Mutating a nanobody against a BolA-like protein

A phenylalanine on one strand of the target, a BolA-like protein, offers an aromatic surface amid charged neighbors. The binder is a nanobody, numbered sequentially rather than by an antibody scheme. Every structure and every effect on binding described here comes from computation, not experiment.

Target: MSLKAKLEEALTKALKPTFLELIDQSGGCGPSFVIKIVSKQFTNVKLLERHRMVNSAIAEHMPLIHSVSMKCKTPEEFHTETQNM

Starting nanobody: QVQLQESGGGLVQAGGSLRLSCAASGSTSSINILGWYRQAPGKLRELVAAISTSGSTFYADSVKGRFTISRDNAKNTVYLQMNSLKAEDTAVYYCNAESITFFRDIQYWGQGTQVTVSS

Predicted complex (target, then binder):
Amino acid sequence: MSLKAKLEEALTKALKPTFLELIDQSGGCGPSFVIKIVSKQFTNVKLLERHRMVNSAIAEHMPLIHSVSMKCKTPEEFHTETQNM
Amino acid sequence: QVQLQESGGGLVQAGGSLRLSCAASGSTSSINILGWYRQAPGKLRELVAAISTSGSTFYADSVKGRFTISRDNAKNTVYLQMNSLKAEDTAVYYCNAESITFFRDIQYWGQGTQVTVSS
């Protein structure tokens, strides 16, 4: 099972996301990912704590990861995203 | 860059169905998420449905069970099947593509297609 698949499994088990996209941005420096995760568990949770929850979920795999960036949203935040047209 | 073209909008009676299509062209290999937004007169734009490259889907509560998002990766096309339409579904529907990298997110938008549901 790939590192990406292991991360997806870990995030799914720990955070039960309603939407998950793990984007592989790995290059010459080693495995790197952008995580877009939507979970009800982030409701009324400050951004720093959301990042801690994600880091805890994938902690077992962190020694294999060069870098990770994360975008952590609630379903309501994801739904009400506003963009100028 | 990426160009998005919606089709399939129109006038339909309440309880009816429509299927929206959105064809993506240009630098489409970088697209990570495709979605549909809608904006009714006097309201903010809202996300209706989204689909990731892995097939993960999101639906707004107001459309769950009635709308289905799907994509054809070979054609770079996303669809929105809209069943059991209600007057409150009346809006301009916009196709959206998101390209996500470590350094930036880029969003692309279609011109919109009108959906009007009459009772």
């Amino acid at each position: 099972m790939s590192l990406k698949a292991k991360l997806e499994e870990a995030l799914t088990k720990a955070l039960k996301p309603t939407f998950l996209e793990l984007i592989d941005q790995s290059g010459g420096c080693g495995p790197s990912f952008v995580i877009k995760i939507v979970s009800k568990q982030f409701t009324n949770v400050k951004l720093l704590e959301r990042h801690r929850m994600v880091n805890s979920a994938i902690a077992e795999h962190m020694p294999l990861i060069h870098s990770v960036s994360m975008k952590c949203k609630t379903p309501e935040e994801f739904h009400t995203e506003t963009q100028n047209m | 860059q990426v160009q998005l073209q919606e089709s399939g909008g129109g006038l339909v009676q309440a309880g009816g169905s429509l299927r929206l299509s959105c064809a993506a062209s240009g630098s489409t290999s970088s697209i990570n998420i495709l979605g549909w937004y809608r904006q009714a007169p006097g309201k903010l734009r809202e996300l209706v449905a989204a689909i990731s490259t892995s097939g993960s889907t999101f639906y707004a509560d107001s459309v769950k069970g009635r709308f289905t998002i799907s994509r054809d990766n070979a054609k770079n096309t996303v669809y929105l099947q809209m069943n059991s339409l209600k007057a409150e579904d009346t809006a301009v529907y916009y196709c959206n593509a998101e390209s996500i990298t470590f350094f930036r997110d880029i969003q692309y938008w279609g011109q919109g297609t009108q959906v009007t549901v009459s009772s």

The starting design is the running best until a mutant displaces it.

Phe58Gln, in CDR2, is predicted to be damaging. The original ring lies against target Phe19, Pro75, Phe78 and His79, and the mutant cannot be placed reliably. A polar amide probably covers this largely hydrophobic patch poorly.

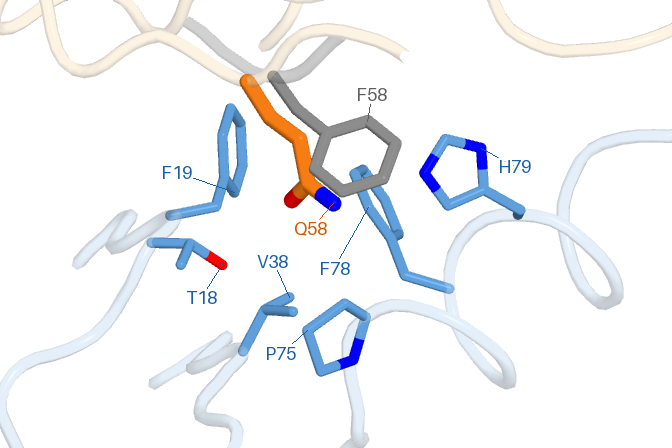
Phe58Gln near target Phe19, Pro75, Phe78 and His79, with the old side chain gray, the new orange and target residues blue. Only one of the repeated predictions is pictured each time, with dashes for its possible hydrogen bonds; the text follows the consensus of the predictions, so the two can differ.

Thr101Ser, in CDR3, is predicted to be tolerated, with no gain to carry forward. Threonine rests on target Gln25, whereas serine only grazes Gln25 and Val34, so the methyl group seems dispensable.

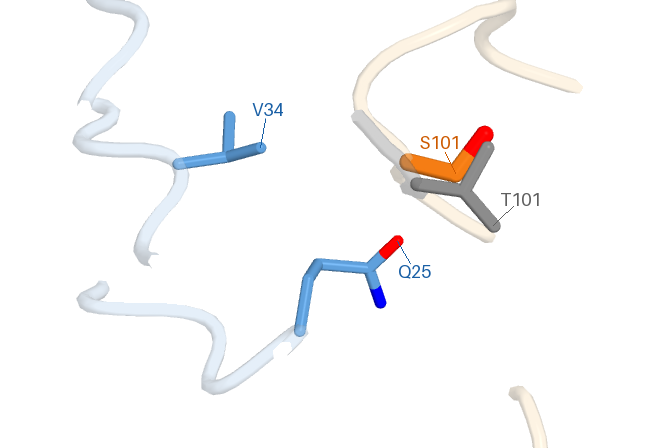
Thr101Ser beside target Gln25 and Val34.

Ser99Asp, Arg104Gly and Ile106Thr together score below the running best. None of these CDR3 positions had a steady target contact, so contacts do not explain the loss or the uncertain placement.

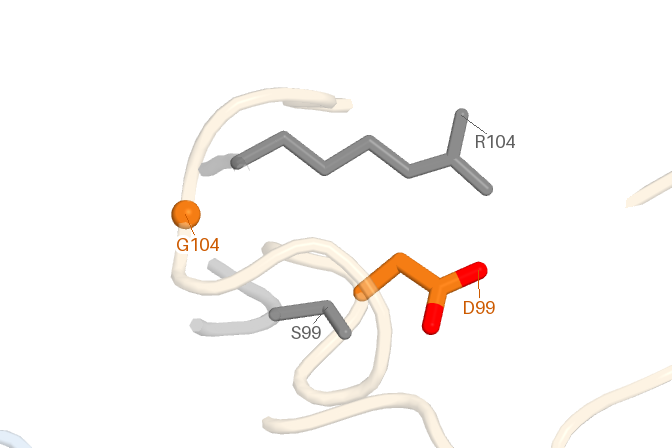
Arg104Gly and Ser99Asp overlaid on the earlier pose, with no target residue close enough to draw.

Thr53Ser in CDR2, with Ser99Thr and Arg104Gly, scores level with the running best, which stays. Serine keeps threonine's hydrogen bond to target Glu21 and adds one through its backbone; the other positions remain uninvolved. This suggests Arg104Gly alone was not the previous mutant's problem.

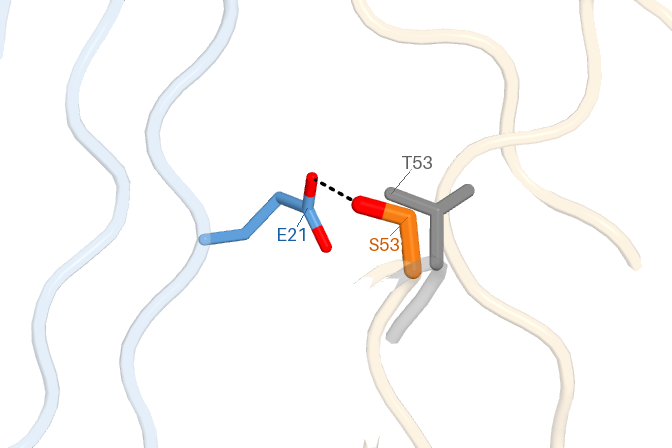
Thr53Ser beside target Glu21.

The predicted effect of Ile33Met in CDR1, Ser52Asp in CDR2 and Phe102Asp in CDR3 is negative, and no reliable pose emerges. Ile33 touched target Phe19 and Lys36, Ser52 hydrogen-bonded to Glu21, and Phe102 lay across Gln25, Val34 and Ser67 through Ser69. Repulsion from Glu21 or loss of the ring could each contribute.

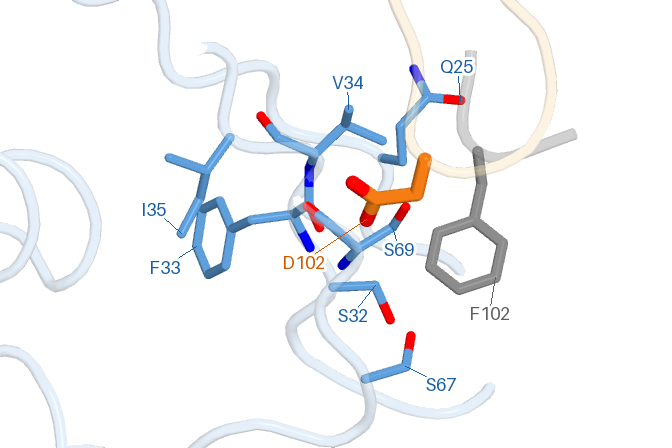
Phe102Asp overlaid on the earlier pose, near target Gln25, Val34, Ser67 and Ser69.

Asn32Ser in CDR1, Ser56Ala in CDR2 and Phe102Arg are computed to be unfavorable, leaving the complex uncertain. Asn32 touched target Ile23, and Ser56 bonded to the backbone of Leu20. Alanine lacks that hydroxyl, and arginine brings charge to an uncharged patch.

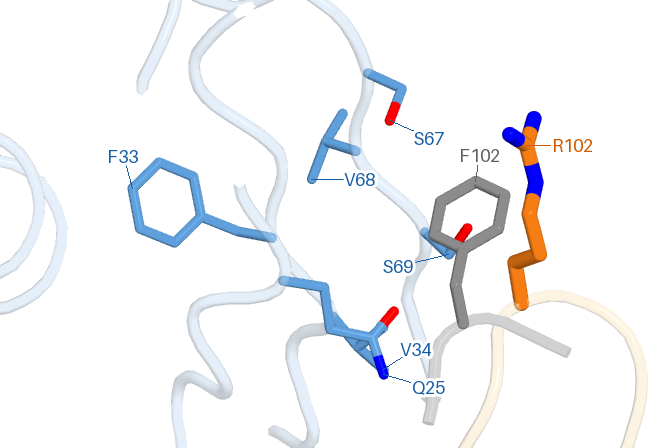
Phe102Arg near target Gln25, Val34 and Ser67 through Ser69.

A mutant with Asn32His, Phe102Tyr and the CDR3 mutation Asp105Ser scores below the running best, without a dependable pose. Tyrosine retains a ring, but serine cannot reproduce the salt bridge from Asp105 to target Lys71. No single cause is isolated.

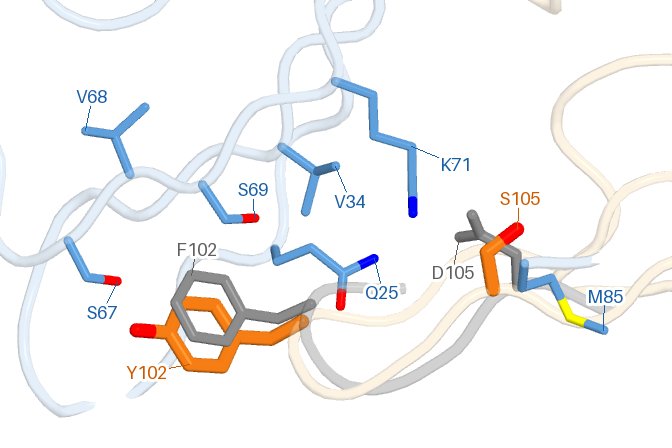
Phe102Tyr and Asp105Ser near target Val34, Ser69 and Lys71.

Combining Ile33Glu, Ala50Ser in CDR2 and Asp105Tyr is predicted to be damaging. Ile33 and Ala50 both met target Phe19, and Ala50 also met Phe78. Making them polar while removing the charge facing Lys71 may explain why the model cannot settle on an arrangement.

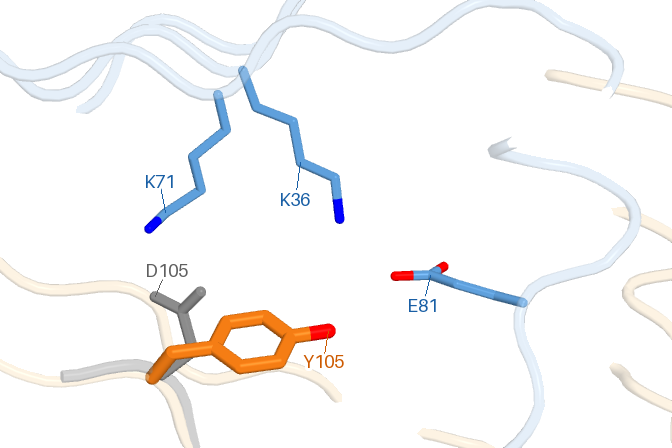
Asp105Tyr overlaid on the earlier pose, near target Lys36, Lys71 and Glu81.

Ala50Tyr, Thr53Asn and the CDR3 mutation Gln107Ser have a negative predicted effect and no trustworthy pose. Tyrosine may be too large for alanine's place against target Phe19 and Phe78, and asparagine may disturb the bond to Glu21. Gln107 had no steady partner.

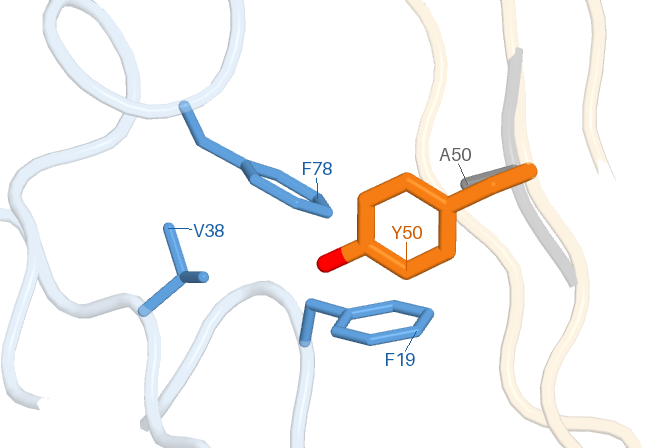
Ala50Tyr overlaid on the earlier pose, near target Phe19, Val38 and Phe78.

Ile33Tyr, Ser52Trp and the CDR3 mutation Ile100Val are computed to be unfavorable, with placement unresolved. Two large rings could crowd target Phe19, which both original residues touched. Valine also shortens a side chain that reached target Ile23 and Val34.

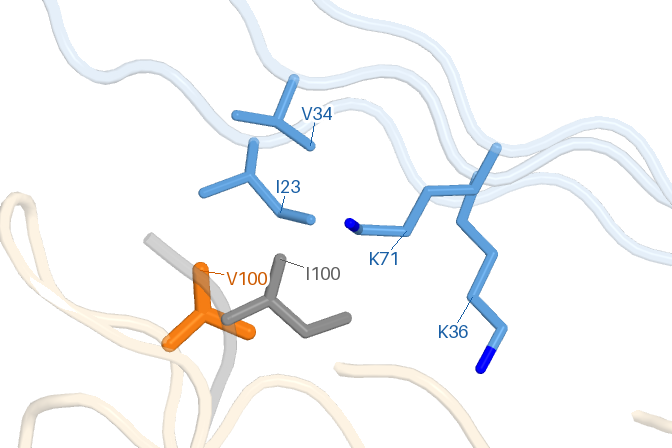
Ile100Val overlaid on the earlier pose, near target Ile23, Val34, Lys36 and Lys71.

Ser56Asn scores far above the running best and replaces it. Asparagine preserves serine's hydrogen bond to the target's Leu20 backbone and adds one to Glu21, which binder Ser54 now also engages. The longer amide plausibly ties CDR2 more closely to this strand.

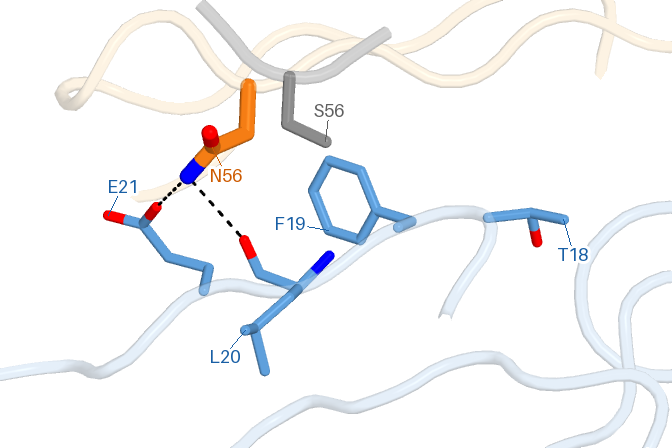
Ser56Asn beside target Thr18, Phe19, Leu20 and Glu21.

Thr53Ser, Thr101Ser and Gln107Glu are predicted to be severely damaging, and the pose becomes unreliable. Both serines were tolerated in the starting background. Suspicion therefore falls on Glu107, which puts an acid where glutamine brushed target Glu81, though it is not tested alone.

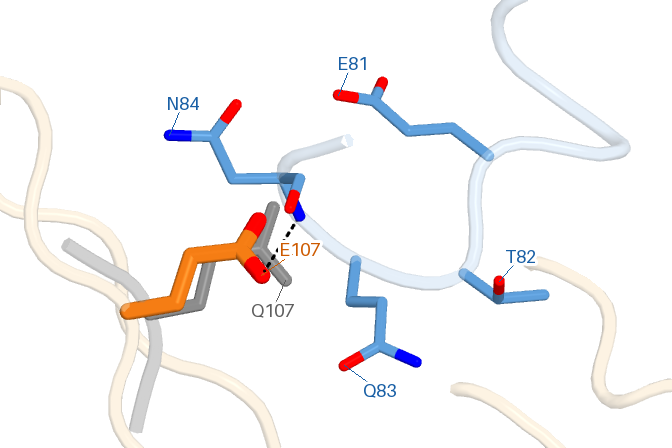
Gln107Glu near target Glu81, Thr82 and Gln83.

Ser54Ala and Thr57Pro in CDR2, with Phe102Leu, score below the running best. Alanine loses serine's hydrogen bonds to target Lys4 and Glu21, and binder Asn56 loses its bonds too. Leucine keeps Gln25 and Val34 but no longer covers Ser67 or Ser69, while proline, like threonine, only skims Thr18 and Phe19. Both loops may pay a price.

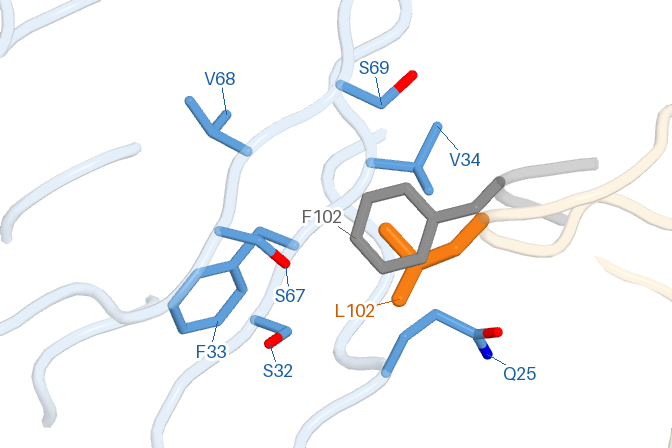
Phe102Leu near target Gln25, Val34, Ser67 and Ser69.

For Ser54Phe alone, the predicted effect is strongly negative, with no credible placement. A bulky ring cannot replace the hydroxyl's bonds to target Lys4 and Glu21, and probably fits badly beside those charges.

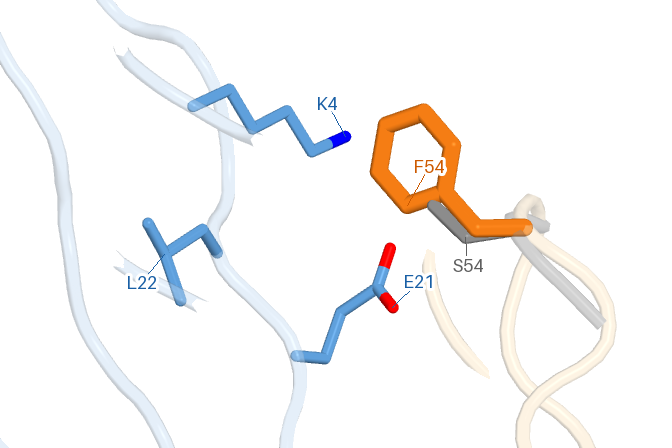
Ser54Phe overlaid on the earlier pose, near target Lys4, Glu21 and Leu22.

Ser99Ile, Asp105Glu and Gln107His are computed to be highly favorable, and this mutant becomes the running best. Where Asp105 paired with target Lys71, the longer glutamate pairs with Lys36 and lies along Lys71, despite the like charge of nearby Glu81. His107 turns a glancing contact with Glu81 into a hydrogen bond and meets Thr82 and Met85. Ile99 has no steady partner, and the credit cannot be divided.

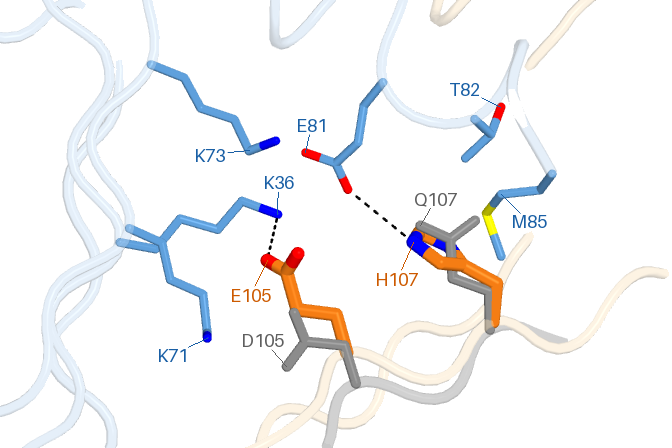
Asp105Glu and Gln107His near target Lys36, Lys71, Glu81, Thr82 and Met85.

Ile33Met, Ile100Arg and Thr101Ser score far below the running best and yield no convincing complex. Arginine replaces a hydrophobic contact with target Ile23 and Val34 and may be repelled by Lys36 and Lys71. Methionine could also disturb the fit against Phe19.

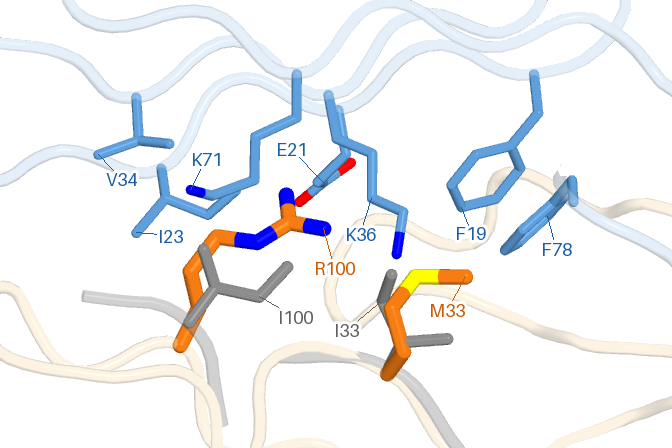
Ile100Arg and Ile33Met overlaid on the earlier pose, near target Phe19, Ile23, Val34, Lys36 and Lys71.

Asn32Arg, Phe58Arg and Glu105Asp are predicted to be very damaging, with the pose in doubt. Aspartate shortens the side chain paired with target Lys36, but served in earlier designs. The arginines seem likelier causes, putting charge by target Ile23 and by the Phe19, Pro75 and Phe78 patch.

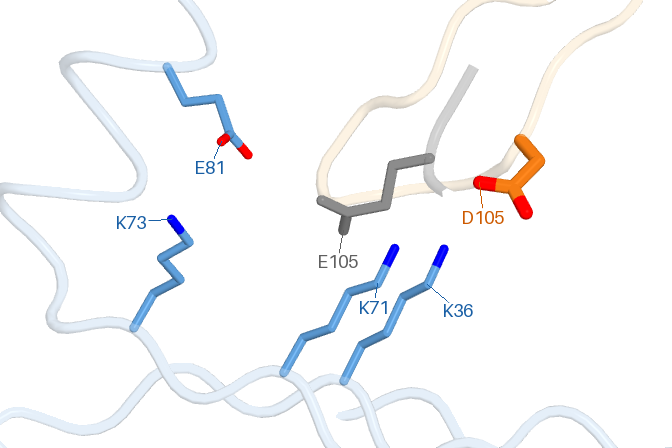
Glu105Asp near target Lys36, Lys71, Lys73 and Glu81.

Asn56Arg, Phe58Met and Phe102Ser are computed to be unfavorable. Arginine keeps the bond to target Leu20 and trades Glu21 for a salt bridge with Glu8, while methionine still covers the hydrophobic patch. Ser102 gains a backbone bond to Lys71 but gives up the ring's contacts with Val34 and Ser69, a possible source of the loss.

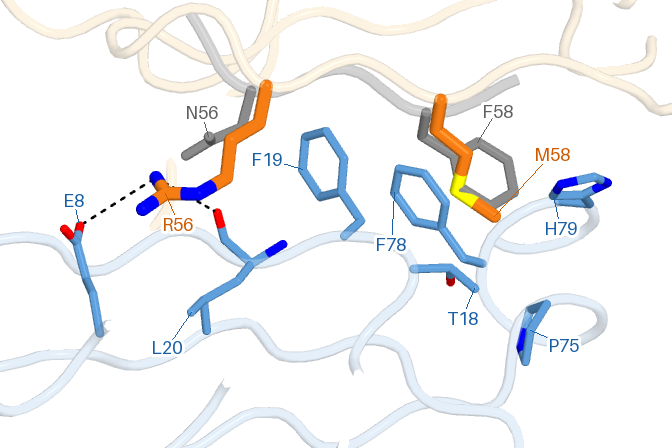
Phe58Met and Asn56Arg near target Glu8, Phe19, Leu20, Pro75 and Phe78.

Ser54Asn, Asn56Trp and Ile100Leu are predicted to be advantageous, and all three are kept. Asn54 switches its hydrogen bond from target Glu21 to Glu8. Trp56 gives up asparagine's bonds to Leu20 and Glu21, but bonds to Glu8 and spreads over Pro17 through Leu20. Leu100 leaves Val34, keeps Ile23, reaches Glu21, Lys36 and Lys71, and makes a backbone bond to Gln25. Broader coverage may outweigh the lost bonds, which include that of binder His107 to Glu81.

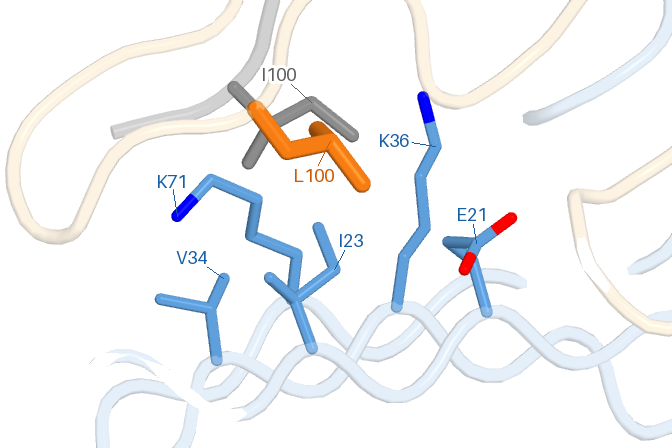
Ile100Leu near target Glu21, Ile23, Val34, Lys36 and Lys71.

This last mutant is the overall best, scoring far above the start with a confidently predicted interface. It carries Ser54Asn, Ser56Trp, Ser99Ile, Ile100Leu, Asp105Glu and Gln107His.

Final nanobody: QVQLQESGGGLVQAGGSLRLSCAASGSTSSINILGWYRQAPGKLRELVAAISTNGWTFYADSVKGRFTISRDNAKNTVYLQMNSLKAEDTAVYYCNAEILTFFREIHYWGQGTQVTVSS

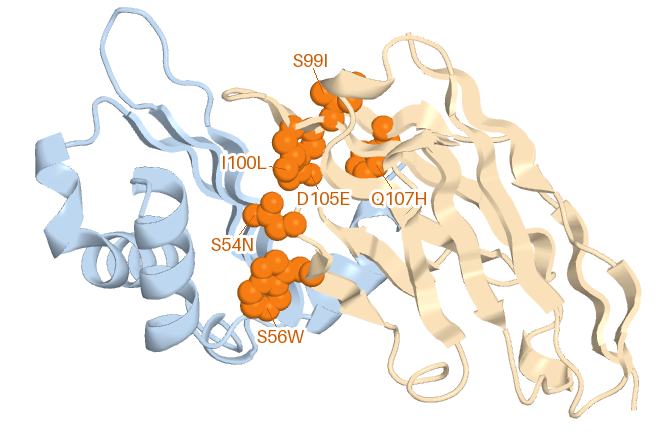
The final complex, with the target pale blue, the binder pale orange and side chains that differ from the start as orange spheres.

The predictions favor hydrophobic cover for target Phe19 and its neighbors: Ile33, a small Ala50 and an aromatic Phe58, with framework Leu47 against target Phe78 and His79. Around target Glu8, Leu20 and Glu21, they favor compact, neutral hydrogen-bonding side chains at binder positions 52 to 54. Position 56 does well with asparagine or, alongside other mutations, tryptophan.

In CDR3, they favor leucine or isoleucine at 100 against target Ile23, phenylalanine at 102 over Ser67 through Ser69, and acids at 98 and 105 facing Lys36. Histidine at 107 belongs to the best designs, though its own contribution is unresolved.

The clearest things to avoid are glutamine at 58 and phenylalanine at 54, each predicted to be damaging alone. Evidence from combined mutations also argues, less firmly, against bulky rings at 50 or 52, acids at 52 or 107, arginine at 58 or 100, and replacing Phe102.